Mutating a minibinder against a BFN domain-containing protein

The target, a BFN domain-containing protein from Phycisphaerae (possibly one domain of it): MQIQMELARILISETEDTHYLELREVEPASGEPRKFPILIGFNEAAAIERRLMGQVPPRPQTHELLASVVEELGYELERVEISDLSDHTFFAKLHLRSISDENDVREVDSRPSDAIALGVANSVPIYVAEAVLDEVCRTP

The starting 75-residue minibinder: SSILEKLGFEIVPDFDYSKHYIPPEPGMLVARIPLSRKNIRLAKNINDYLDDSLELKAILIDIEDGFVRLILKIQ

Structure prediction before any mutation:
């Protein structure tokens, strides 16, 4: 089962090289929305910020270039999935669908930060596997 | 009125640090400003404005719910 989440927060430390994104439940089953942080790097935080704010750099940077390649190949990013948590590492998948053939779908392995950076410019929905959400919320 | 308020920040006096996964420490202060490209840039450079007259430094920049929030600490 997958739970729909949204990018709720970007937190940047000025004293350490530590940055977070935070995902929050869109429609919690009960009570407060569940949420959890994912540790990310500076370049990934910058890409998310830039793309979230709709900034268009003078030359395509890595995440803009990757989005363009996907589009030029005739696919669109349908959804982002945070699919697994293993040994303190989160795994994500890009779910791509061909624009010309709705039955042509591809799953591409990704870091969560890259998948979210790709998706935020077009408000692509984010899903988290329930097992992952249960694991990160088990310990307060 | 502080330099933060003169730059357009609003002080957040009852900020719930634990709800935001920020360990509270003595001397902490929270300020926020509406999210914009200008205000993100201002927030990223805020310590340059603070160093001349105060021992207060921004230690976290937190973008949430249409605001840029600074968590600052007295040094």
């Amino acid at each position: 089962m997958q739970i729909q989440m949204e990018l709720a927060r970007i937190l940047i430390s000025e004293t350490e090289d530590t940055h977070y994104l935070e995902l929050r439940e869109v429609e919690p089953a009960s009570g407060e929305p569940r949420k959890f942080p994912i540790l990310i790097g500076f370049n990934e935080a910058a890409a998310i910020e830039r793309r979230l704010m709709g900034q268009v750099p003078p030359r395509p940077q890595t995440h803009e270039l990757l989005a363009s390649v996907v589009e030029e190949l005739g696919y669109e990013l349908e959804r982002v999935e945070i699919s697994d948590l293993s040994d303190h590492t989160f795994f994500a998948k890009l779910h791509l669908r061909s624009i010309s053939d709705e039955n042509d779908v591809r799953e591409v392995d990704s870091r969560p930060s890259d998948a979210i950076a790709l998706g935020v410019a077009n408000s692509v929905p984010i899903y988290v596997a329930e097992a992952v959400l249960d694991e990160v919320c088990r310990t307060p | 009125s502080s330099i933060l308020e003169k730059l357009g920040f609003e002080i957040v006096p009852d900020f719930d640090y634990s709800k935001h996964y920020i360990p509270p420490e003595p001397g902490m202060l929270v300020a926020r400003i509406p999210l914009s490209r200008k205000n993100i840039r201002l927030a990223k450079n805020i310590n340059d404005y603070l160093d001349d007259s105060l021992e207060l430094k921004a230690i976290l920049i937190d973008i949430e719910d249409g605001f840029v929030r600074l968590i600052l600490k007295i040094q």

The site centered on a target strand, L7 to S13, against which the binder's second strand paired. Nearby on the target lay Y20, the charged E22, R24 and K35, and a helix carrying E49, L52 and M53, which faced the binder's second helix. All structures and binding effects here were computed, not measured.

Mutations always refer to the binder. Each mutant was compared with the parent sequence, the best design up to that point.

1. I40L+L60F was predicted to tighten the binder's hold greatly. Position 40 still touched target E49 and M53, while the new ring at 60 lay against target R9 and L11 instead of L11 and S13. An aromatic face suits both arginine and leucine, but the pose also shifted, and neither mutation was isolated. Both were carried forward.

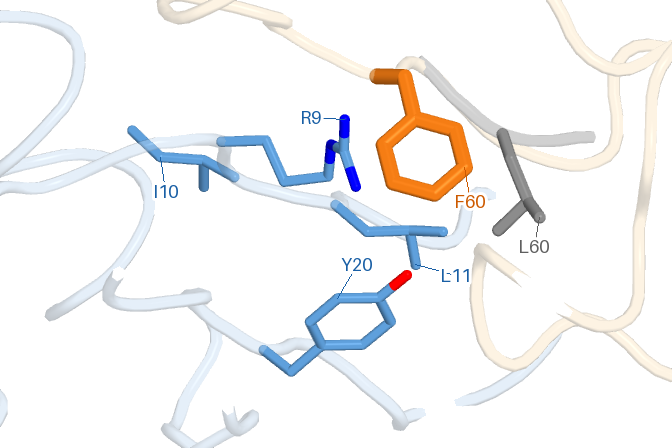
L60F near target R9, L11 and Y20, with the old binder laid onto the new pose, the old side chain gray, the new one orange and target residues blue. Only one of the repeated predictions is pictured each time, with dashes for its possible hydrogen bonds; a bond that most other predictions lack is treated as absent in the text.

2. Following H20Y+F60L, the target was expected to be bound far worse than by the parent sequence. In a shifted pose, position 20 traded hydrogen bonds to target R9 and Y20 for contact with L11. Leucine at 60 touched target S13 rather than R9 and L11. The pair was dropped.

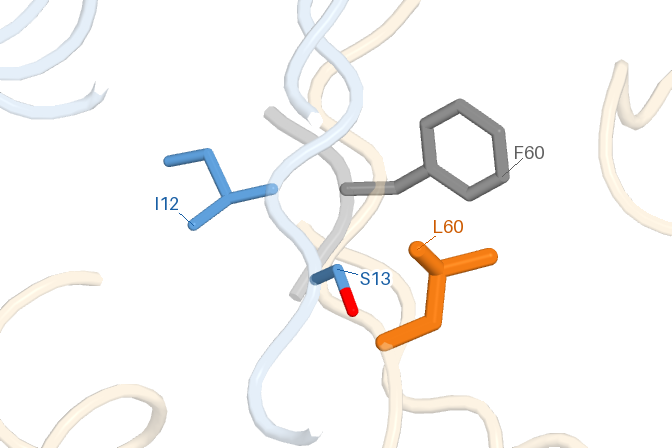
F60L near target I12 and S13, with the old binder laid onto the new pose.

3. The I59F+E64T mutant was modelled to engage the target less strongly, and was not kept. Binder E64 had formed salt bridges with target R9, R24 and K35, which neutral threonine could not replace. The strand pairing also slid, moving position 59 from target I12 to E14. Either change may have hurt.

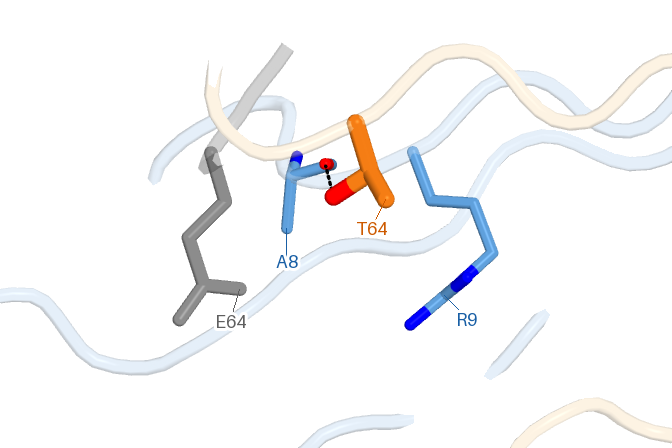
E64T near target A8 and R9, with the old binder laid onto the new pose.

4. A58S left the predicted hold neither tighter nor looser. Serine rested against target L11 as alanine had, suggesting that either small side chain fitted this strand position. The parent sequence stayed.

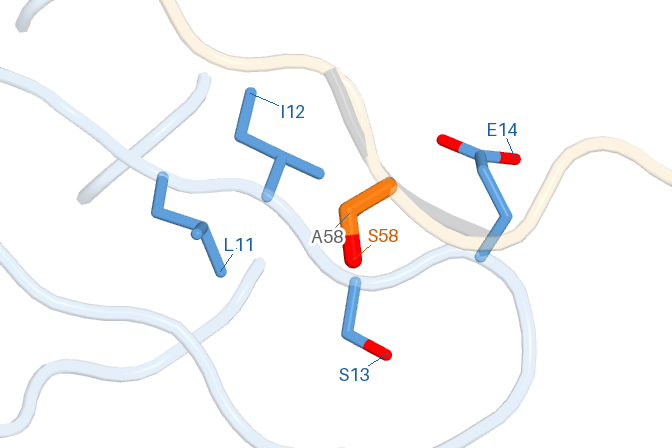
A58S beside target L11 to E14.

5. After R37M+F60Y+E64M, computed binding was far worse, and the set was discarded. Methionine at 64 lost the salt bridges to the target's basic cluster, and tyrosine at 60 exchanged target R9 for S13 as the pose moved. Binder M37 kept target M53 and added Q55. The lost charge pairing was one plausible cause.

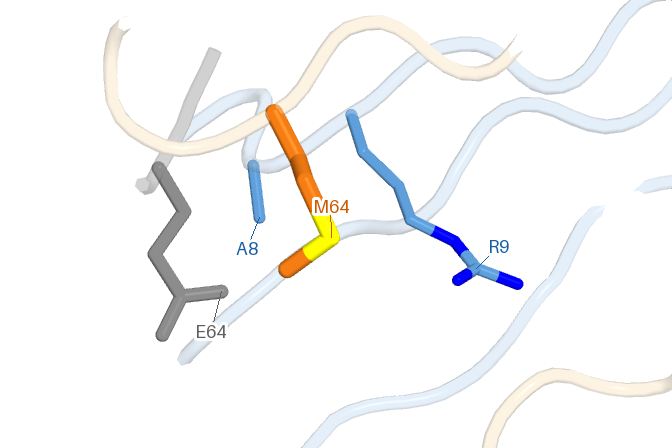
E64M near target A8 and R9, with the old binder laid onto the new pose.

6. The H20N+F60A mutant was predicted to engage the target much less strongly. Binder N20 still touched target R9 but lost the backbone hydrogen bond to target Y20. Alanine at 60 only grazed the target strand, probably being too small to cover R9 and L11. Neither mutation was kept.

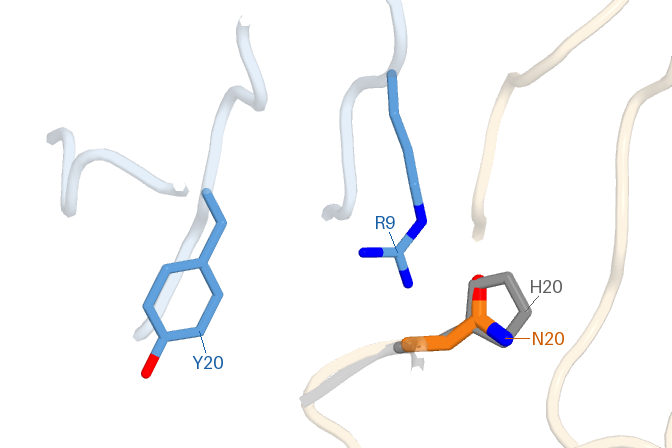
H20N beside target R9 and Y20.

7. L40A+K44H+K57R loosened the modelled hold and was rejected. On the binder's helix, A40 hardly reached target E49 and M53, and H44 made a hydrogen bond to E49 where lysine had made a salt bridge. The pose shifted, and position 57 lost its backbone pairing with target E14.

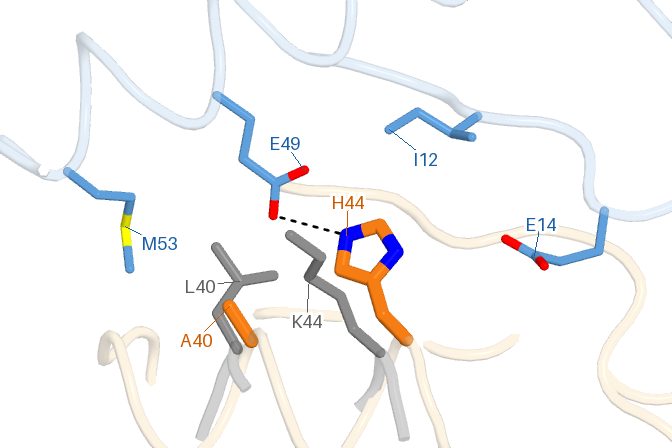
K44H and L40A near target I12, E14, E49 and M53.

8. Following L40I, the target was expected to be bound better. The restored isoleucine touched target L52 and M53 rather than E49 and M53, and binder R41 gained a hydrogen bond to the backbone of M53. Isoleucine's branching probably fitted this hydrophobic patch better. This mutant became the parent sequence, and left L60F as the source of the first gain.

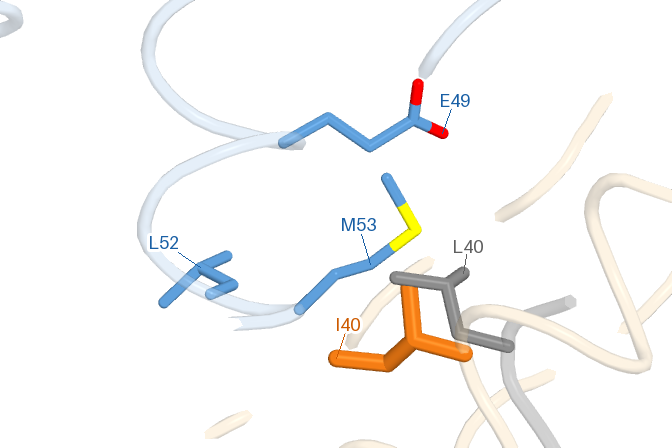
L40I beside target E49, L52 and M53.

9. The R41W+E64N mutant was computed to engage the target less strongly, and was set aside. Tryptophan lost the hydrogen bond to target M53 and scarcely touched it. Asparagine kept the backbone pairing with target A8 and hydrogen-bonded to R24, but could form no salt bridges.

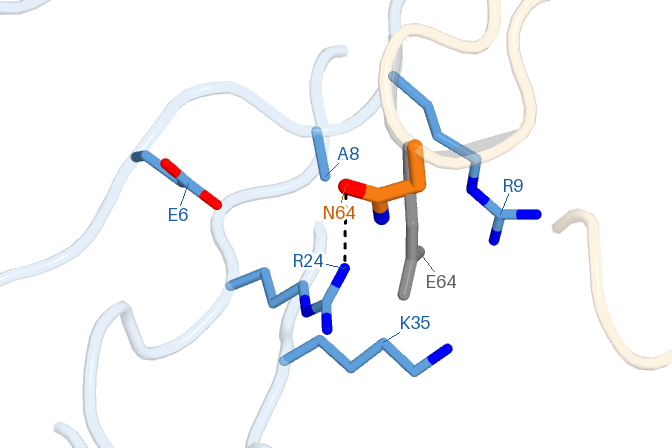
E64N among target A8, R9, R24 and K35.

10. D62P made the predicted hold far looser and was dropped. The aspartate had formed a salt bridge with target R9. The mutant could not be placed reliably on the target, so its contacts were unknown. Proline lacks both the charge and a backbone NH, and may have distorted the binder's pairing strand.

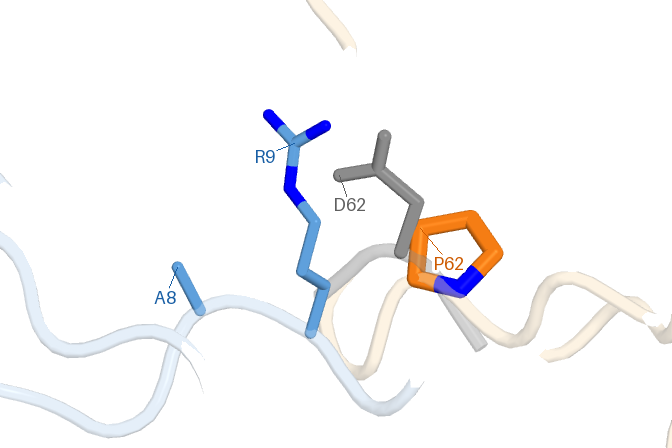
D62P near target A8 and R9.

11. With L56N+A58T+I59Y, modelled binding was far worse, and the parent sequence stayed. Position 56 let go of target E14, and binder D62 and E64 lost packing against target R9. Yet binder T58 and Y59 gained hydrogen bonds to target S13 and E49, respectively, so the contacts did not readily explain so large a loss.

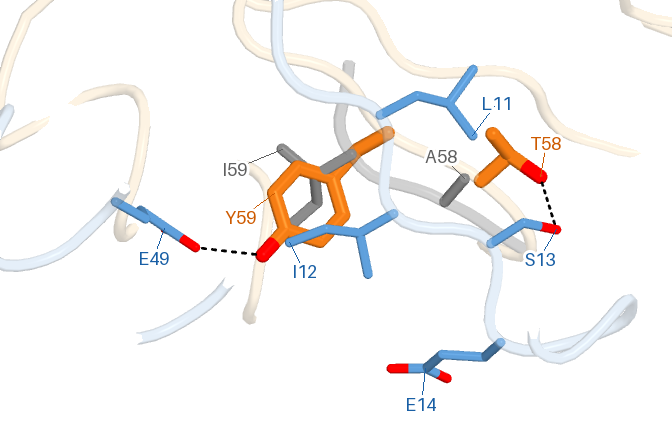
I59Y and A58T near target L11, I12, S13 and E49.

12. The R41V mutant was predicted to engage the target far less strongly, and was rejected. Arginine had lain against target M53 and hydrogen-bonded to its backbone, whereas valine made no lasting contact. Binder I40 also lost target L52. This helix position apparently needed reach and a hydrogen bond donor.

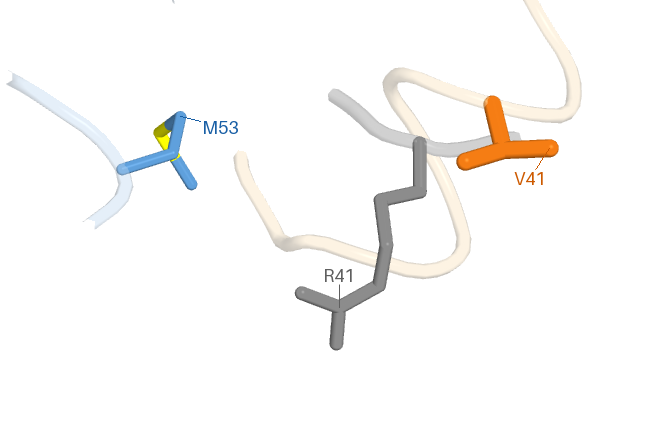
R41V near target M53.

13. H20R+I59L+I61E loosened the computed hold and was not kept. Binder R20 sat near target R9, and binder E61 near target E49, both potentially repulsive pairings. Position 61 also gave up hydrophobic contact with target I10 and L52, and position 59 lost its pairing with I12 as the pose shifted.

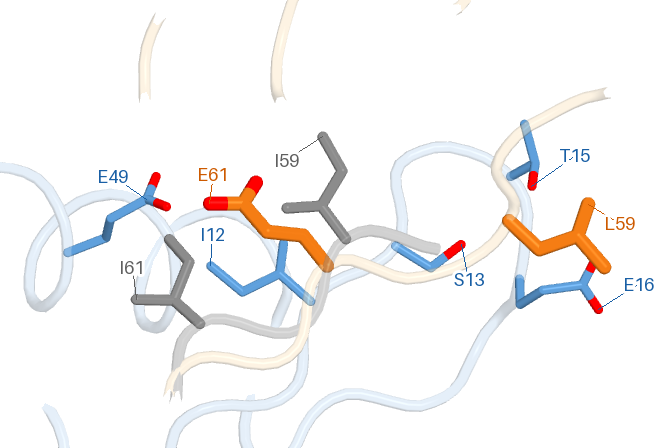
I61E and I59L near target I12, S13 and E49, with the old binder laid onto the new pose.

14. Following I40F, the target was expected to be bound far worse. Phenylalanine touched target E49 and M53 but not L52, the pose moved, and binder R41 lost its hydrogen bond to M53. The ring was probably too bulky here, and isoleucine stayed.

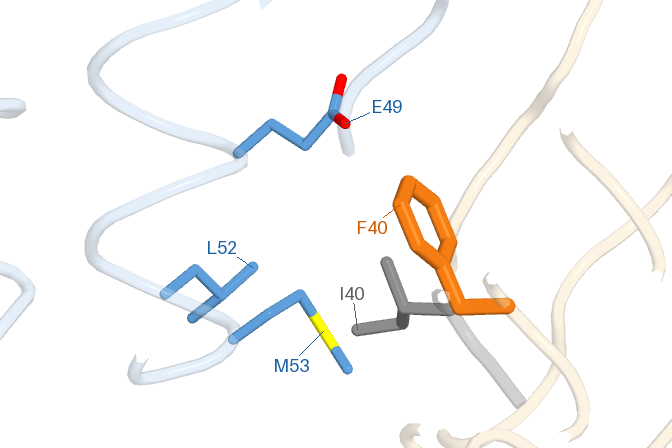
I40F beside target E49, L52 and M53.

15. The L29M+R37E+A58S mutant was modelled to engage the target more strongly, and became the parent sequence. Position 29, in the binder's first strand, had no stable target contact before or after. Binder E37 kept target M53 but lost G54, and S58 stayed on target L11. These contacts did not explain the gain.

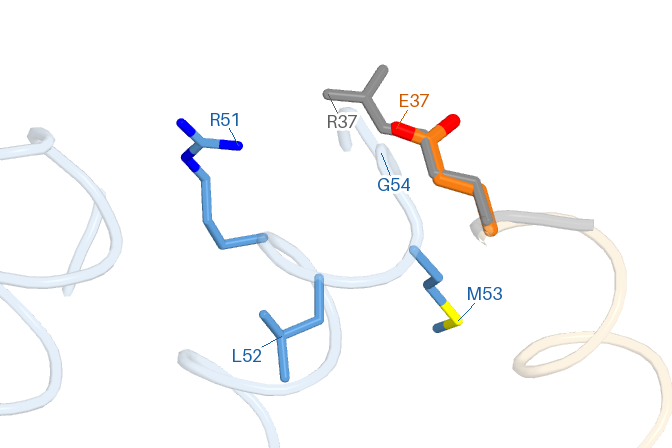
R37E near target R51 to G54.

16. D65E left the predicted hold about the same and was not adopted. Both acidic side chains only brushed target R9 from this loop, so the extra length seemed to offer nothing.

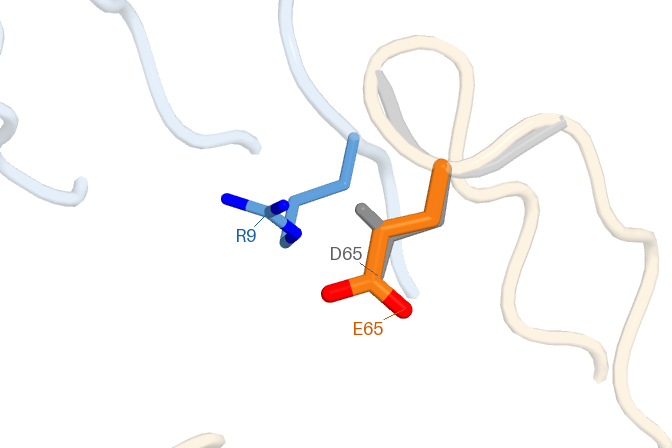
D65E near target R9.

17. After H20Y+P24D+E37R, the target was expected to be bound about as well as by the parent sequence, which stayed. Tyrosine kept histidine's contacts with target R9 and Y20, position 24 remained off the interface, and R37 regained target G54. This hinted that F60L had driven the loss in mutant 2, and that the charge at 37 mattered little.

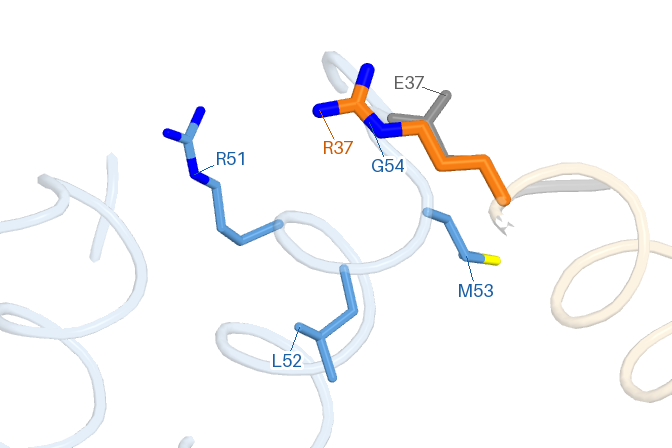
E37R near target R51 to G54.

The best design was mutant 15, which carried L29M+R37E+A58S+L60F relative to the start and was predicted to bind far better than the starting design: SSILEKLGFEIVPDFDYSKHYIPPEPGMMVARIPLSEKNIRLAKNINDYLDDSLELKSIFIDIEDGFVRLILKIQ

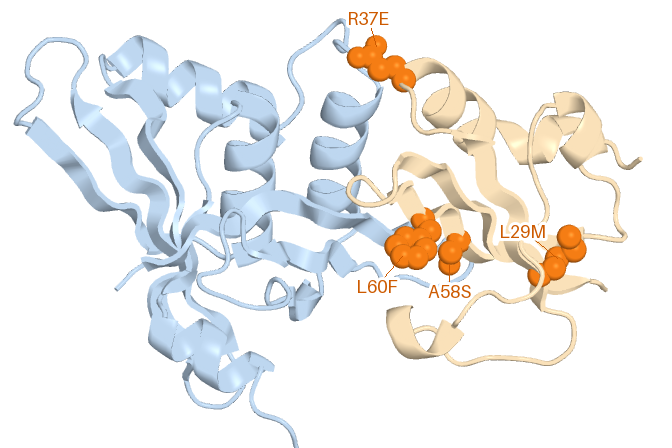
The final complex, with the target pale blue, the binder pale orange and the side chains that differ from the start as orange spheres.

The predictions favored a binder whose backbone at 57, 59, 61 and 63 paired with target E14, I12, I10 and A8, respectively. Along that stretch they favored phenylalanine at 60 over target R9 and L11, and accepted alanine or serine at 58. They also favored a hydrophobic residue at 61, an acid at 62 facing target R9, and another at 64 facing R9, R24 and K35. That evidence was less direct, since 61 and 64 were never mutated alone and 62 was changed only to proline.

Against the target helix, the predictions favored isoleucine at 40 on target L52 and M53, and arginine at 41 reaching the backbone of M53. Lysine at 44, paired with target E49, probably helped too. They disfavored proline at 62, phenylalanine at 40 and valine at 41, along with combinations that replaced F60, removed the charge at 64, or set like charges beside target R9 and E49.